# Editing a nanobody against a Synechococcus HTH crp-type domain-containing protein

Target sequence: MSIQVIDGFIRLSAHHGDQIPETTLALMSPMEGGGFLHPKTCNLQLEALSETTLTIQYGQELISQQDDFLTEWLMALHVVRHPVKAEERLFNLLKLLVYRLGRRTREGCTLSFLLSHSRLAEIIGTTRSTVSRSMGKLRENGFISIEESKGLLTIKD

Starting nanobody: EVQLVESGGGLVQPGGSLRLSCAASGRSLSGDVMAWFRQAPGQEREFVAGINPRGTARLYADSVRGRFTNSRDNSKNTLYLQMNSLRAEDTAVYYCAAVRARGSIFVVGEGAYDYWGQGTLVTVSS

The target is an HTH crp-type domain-containing protein, or one domain of it, from an unclassified Synechococcus. The site lies mainly on its strands. Nanobody CDR2 and the adjoining framework form backbone hydrogen bonds with target T52, L54 and I56, while CDR3 pairs with the backbone of target L46.

All structures and binding effects here are computed predictions, not experimental findings. Numbering is sequential along each chain, and residues belong to the nanobody unless marked as the target's. Each design is compared with its parent, the best design so far.

## The backbone pairing of CDR2 and CDR3

Q: What does T56S do in CDR2?

A: It is predicted to impair binding and is not kept. T56 makes a backbone hydrogen bond with target T52. Serine could make the same bond, but this design cannot be placed reliably on the target, so the contacts leave the loss unexplained.

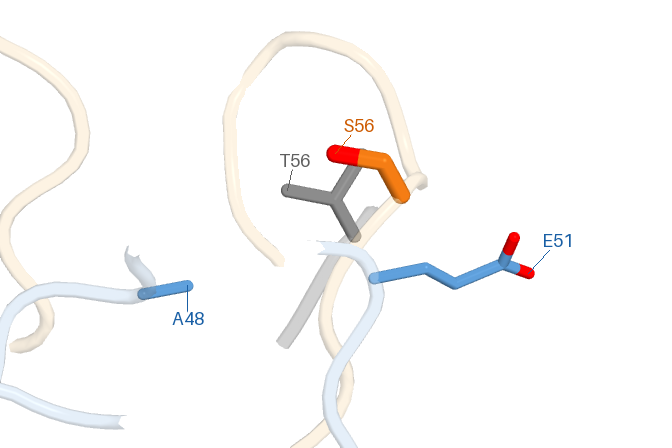
T56S near target A48 and E51, with the old side chain gray, the new one orange and target residues blue. Throughout, dashed lines are the polar contacts of just the one model drawn; the text follows the consensus of the predictions, so the two can differ.

Q: How do L59P in CDR2 and F106I in CDR3 fare together?

A: The modelled interaction gets weaker, so the parent stays. L59 rests against target L46, L54 and I56, and F106 meets target L46 through both packing and a backbone bond. The new contacts are uncertain. Proline may distort the paired backbone, but either edit could be responsible.

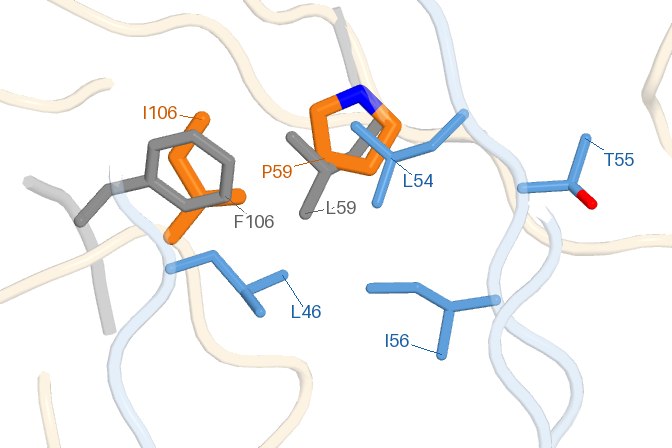
L59P and F106I overlaid on the parent's pose, with target L46, L54 and I56.

Q: What follows from S104G and I105L in CDR3?

A: The pair is expected to hurt and is dropped. S104 only grazes target L46, E47 and A48, while I105 lies against target Q45 and E47. No dependable arrangement emerges after the edits. Glycine's flexibility or leucine's different branching might unsettle the loop.

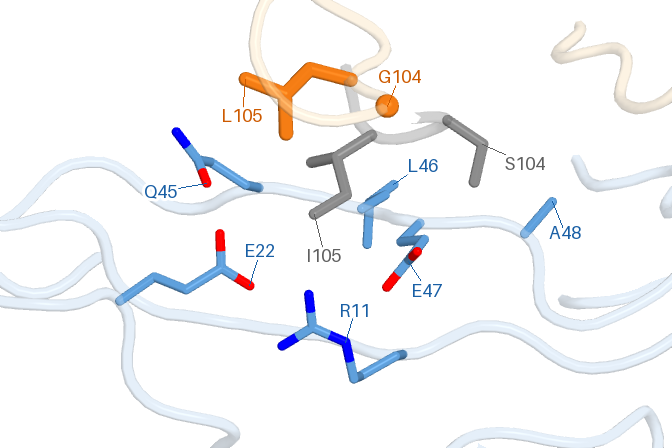
S104G and I105L beside target Q45, L46, E47 and A48.

Q: What if R58E in CDR2 accompanies V108F in CDR3?

A: This design is predicted to bind more weakly and is set aside. R58 pairs with the backbone of target T52 and L54, and V108 sits against target L46, I56 and Y58. A rigid phenyl ring may crowd that patch, though the new geometry is unresolved and the charge reversal could also matter.

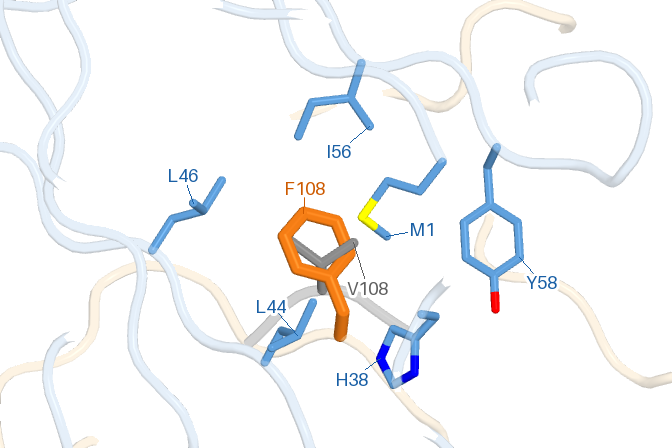
V108F among target L44, L46, I56 and Y58.

Q: How does R58Q with F106L compare?

A: It is predicted to destabilize the complex, and neither edit is kept. Glutamine and leucine could in principle preserve the parent's backbone bonds to target T52, L54 and L46. Without a trustworthy placement, it is unclear whether they do, or whether the lost charge or the lost ring matters.

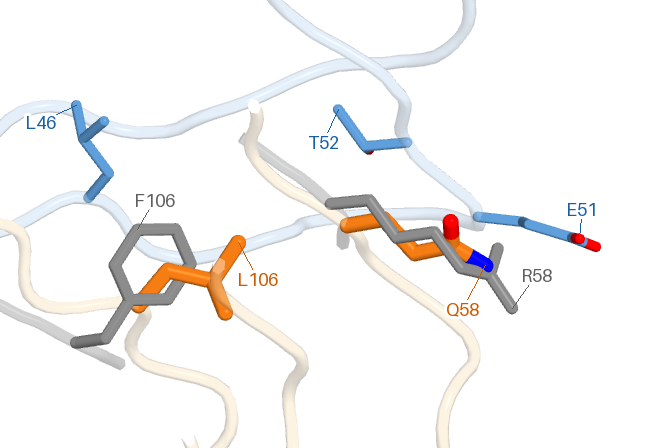
R58Q and F106L with target L46, E51 and T52.

## Along the CDR3 loop

Q: What is the effect of D114A?

A: The edit is expected to hurt, so aspartate stays. D114 has no lasting contact with the target, and the alanine design has no well-defined bound position. Contacts do not explain the result, though the aspartate might support the loop's shape.

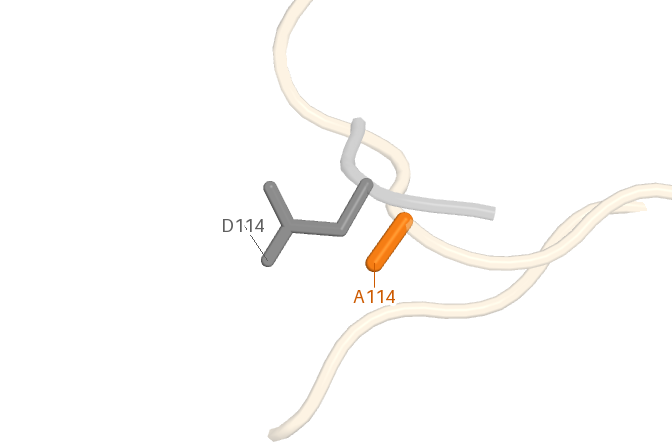
D114A, with no target residue close enough to draw.

Q: What happens with F106R and G109E?

A: Predicted binding weakens, and both edits are discarded. F106 lies on target L46, whereas G109 has no steady partner. Where the new side chains settle is unknown, but charged arginine is plausibly a poor replacement for a ring beside leucine.

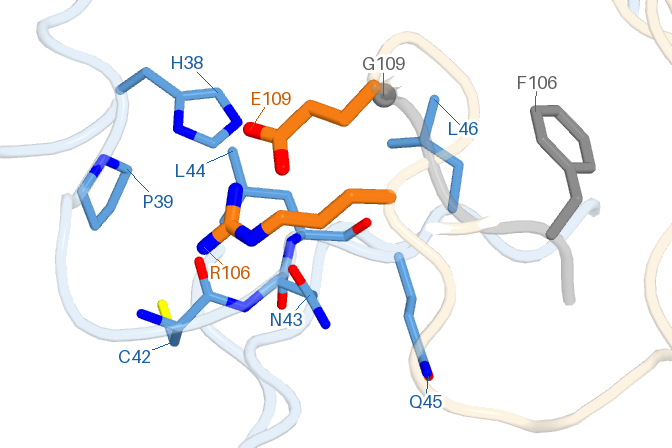
F106R and G109E overlaid on the parent's pose, with target H38, N43, L44 and L46.

Q: What about F106M and G109K at the same positions?

A: These edits are also predicted to impair binding, leaving the parent in place. Methionine would keep a hydrophobic group near target L46, yet no reliable complex emerges. Both this design and the previous one remove the ring at 106 and the glycine at 109, so either loss may count.

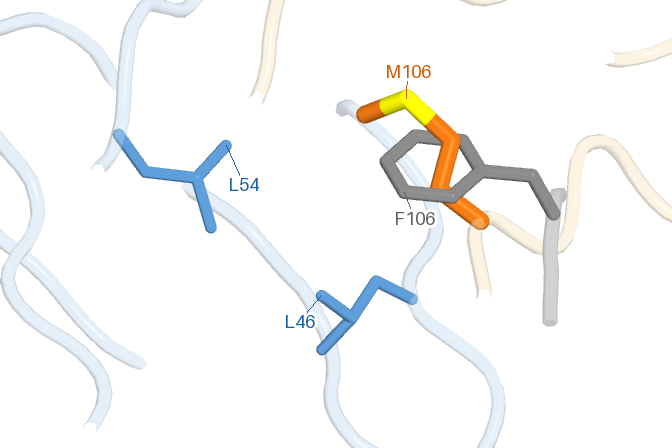
F106M overlaid on the parent's pose, beside target L46 and L54.

## The hydrophobic face of the strands

Q: What comes of A57L in CDR2 with V107T in CDR3?

A: The design is predicted to bind more tightly and becomes the parent. A57 scarcely reaches target A48 and T52, but L57 nestles against target I10, L46, T52 and L54. Meanwhile, V107's packing on target Q45 gives way to T107's glancing contact with target L44 and Q45, and L59 loses contact with target I56. Leucine covering a largely hydrophobic patch is the likelier source of the gain, although neither edit is tested alone.

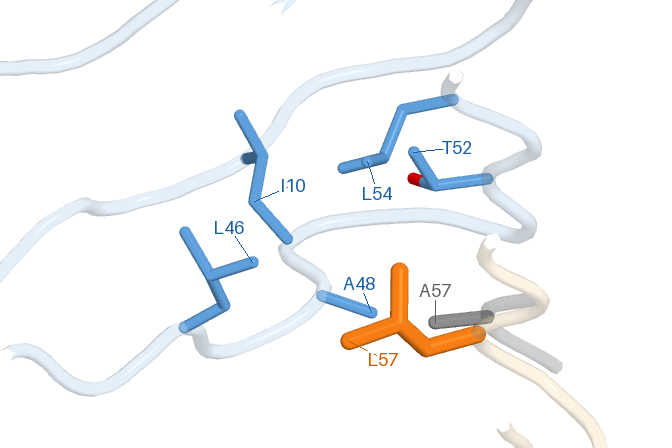
A57L with target I10, L46, A48, T52 and L54.

Q: How does the complex respond to L59D in CDR2?

A: The modelled interaction gets much weaker, and leucine is retained. L59 lies against target L46 and L54. The aspartate design cannot be positioned with confidence, but the likely cost is lost hydrophobic packing and a charge placed against side chains that cannot compensate for it.

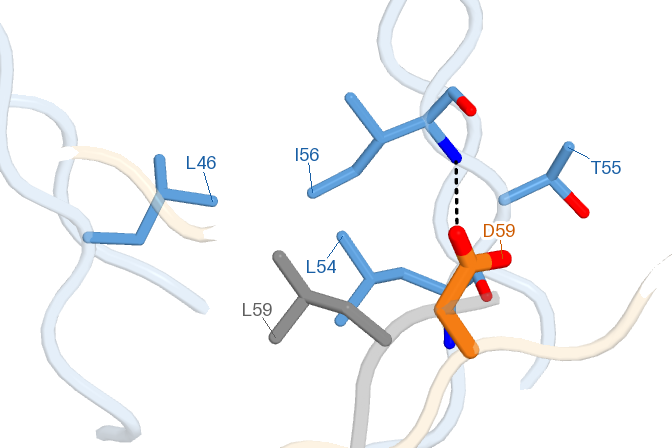
L59D near target L46, L54, T55 and I56.

Q: What do L57K and V108W do together?

A: They are predicted to destabilize the complex greatly and are not carried forward. In the parent, L57 covers the patch around target I10 and L54, and V108 touches target I56 and Y58. The replacements' contacts are undetermined. Lysine's charge, tryptophan's bulk or both may suit these surfaces poorly.

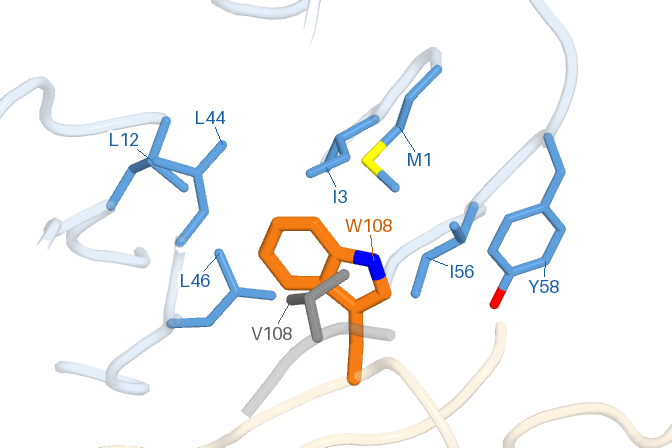
V108W among target M1, L44, L46, I56 and Y58.

## Where CDR3 meets the strands

Q: What does I105R do?

A: It is predicted to improve binding greatly, giving a new parent. I105 leans on target Q45. R105 keeps that contact, adds packing against target E22 and E47, and forms salt bridges with both. Elsewhere, L59 regains target I56 and V108 reaches target M1. Target R11 and R119 put like charges nearby, but pairing a long, positive side chain with the glutamates appears to outweigh any repulsion.

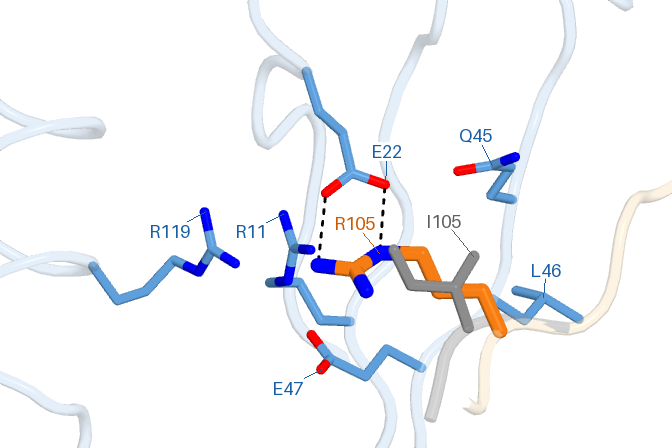
I105R with target R11, E22, Q45, E47 and R119.

Q: How do V108L and G109D fare?

A: The modelled interaction gets stronger, and both edits join the parent. L108 keeps valine's packing against target M1, L44 and L46 and its backbone bond with target L44, and adds a backbone hydrogen bond to target Y58. Position 109 trades a faint contact with target Y58 for one with target N43, while R105 loses its packing on target E22. Leucine may fit this hydrophobic surface without the bulk of a ring, but its effect cannot be separated from aspartate's.

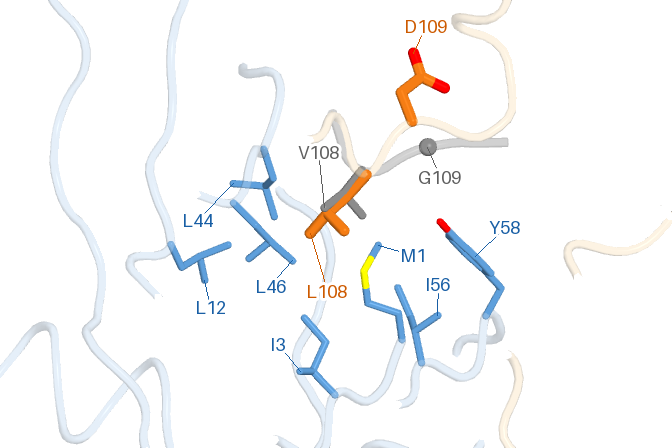
V108L and G109D with target M1, L44, L46 and Y58.

## The edges of the site

Q: What results from T56S in CDR2 with A112E in CDR3?

A: Predicted binding is about the same, so the parent stays. S56 preserves the backbone bond with target T52. Unlike A112, which has no steady contact, E112 hydrogen-bonds to target H15 and rests on target N43. D109 gains contacts with target H38 and N43, and D62 a backbone bond with target I56, but L108 loses target M1 and E110 loses target Y58. These gains and losses may cancel.

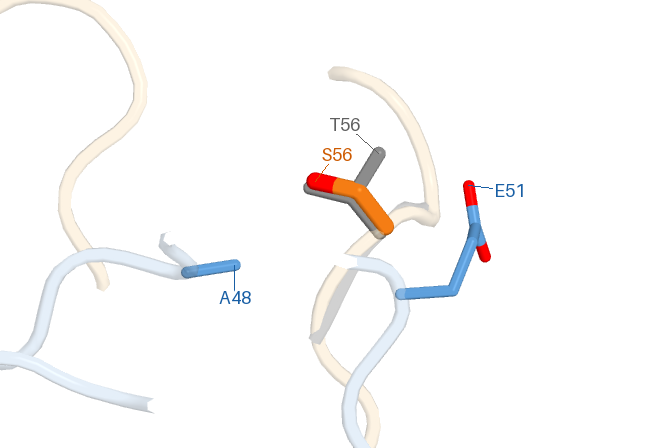
T56S beside target A48 and E51.

Q: What if T56S is paired with R58I?

A: The modelled interaction is essentially unchanged, and neither edit is adopted. S56 still bonds with target T52, and I58 with target T52 and L54. These bonds run between backbones, which may explain why this parent tolerates such a different side chain at 58.

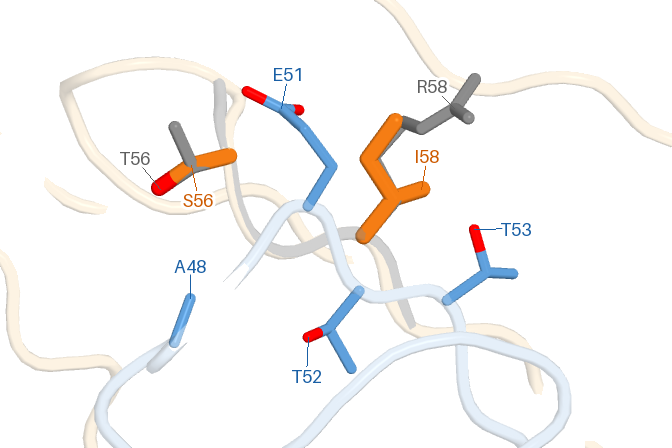
T56S and R58I near target A48, E51, T52 and T53.

Q: What do S104Y and A112E do in CDR3?

A: The design is predicted to bind far more weakly and is rejected. S104 brushes target L46, but Y104 finds no steady partner, and E112 only skims target N43. R102 loses its hydrogen bond and packing with target H15, and framework F47 loses target Y58, although D62 regains target I56 and R105 again packs against target E22. Since A112E is tolerated alongside T56S, a loop displaced by tyrosine is a reasonable suspicion, but S104Y is not tested alone.

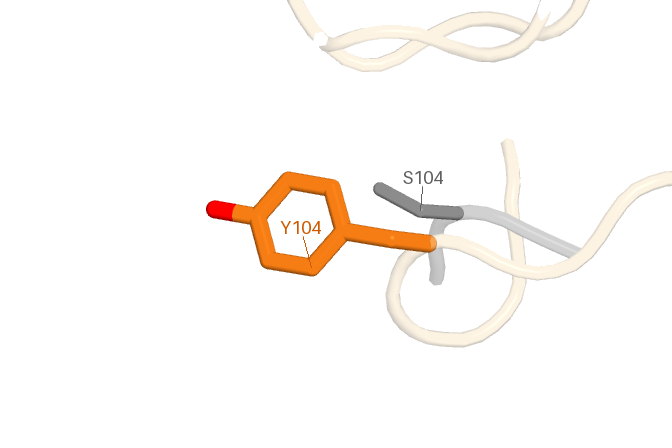
S104Y, with no target residue near enough to draw.

## The whole interface

The best design carries A57L, I105R, V107T, V108L and G109D. It is predicted to bind far more tightly than the starting nanobody, and its interface is modelled with confidence.

Final nanobody: EVQLVESGGGLVQPGGSLRLSCAASGRSLSGDVMAWFRQAPGQEREFVAGINPRGTLRLYADSVRGRFTNSRDNSKNTLYLQMNSLRAEDTAVYYCAAVRARGSRFTLDEGAYDYWGQGTLVTVSS

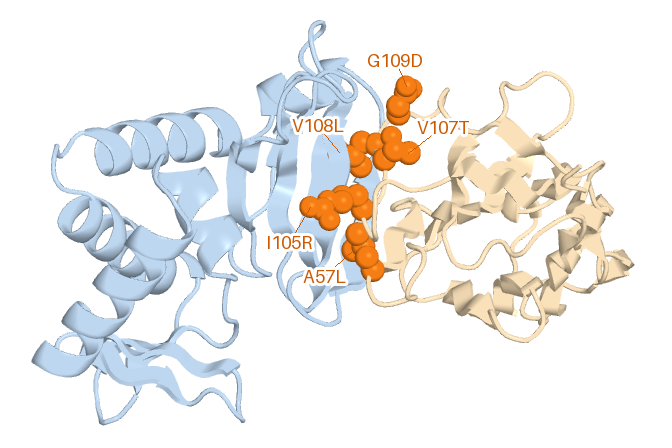
The final complex, with the target pale blue, the nanobody pale orange and side chains that differ from the start as orange spheres.

The predictions favor a binder that pairs with the target's strands: positions 56, 58 and 60 along target T52, L54 and I56, and positions 106 and 108 along target L46 and L44. Around that pairing, they favor leucines at 57, 59 and 108 against the hydrophobic face. The clearest single gain comes from arginine at 105, which bridges target E22 and E47. Framework F47 and R65 add packing, and R102 reaches target H15 and D18.

The predictions argue against aspartate at 59 and alanine at 114. Paired edits suggest, less firmly, keeping phenylalanine at 106 and serine at 104, and avoiding lysine at 57, proline at 59 and aromatic rings at 108. Overall, they favor aliphatic side chains on the hydrophobic face and charge where the target offers an opposite charge to meet it.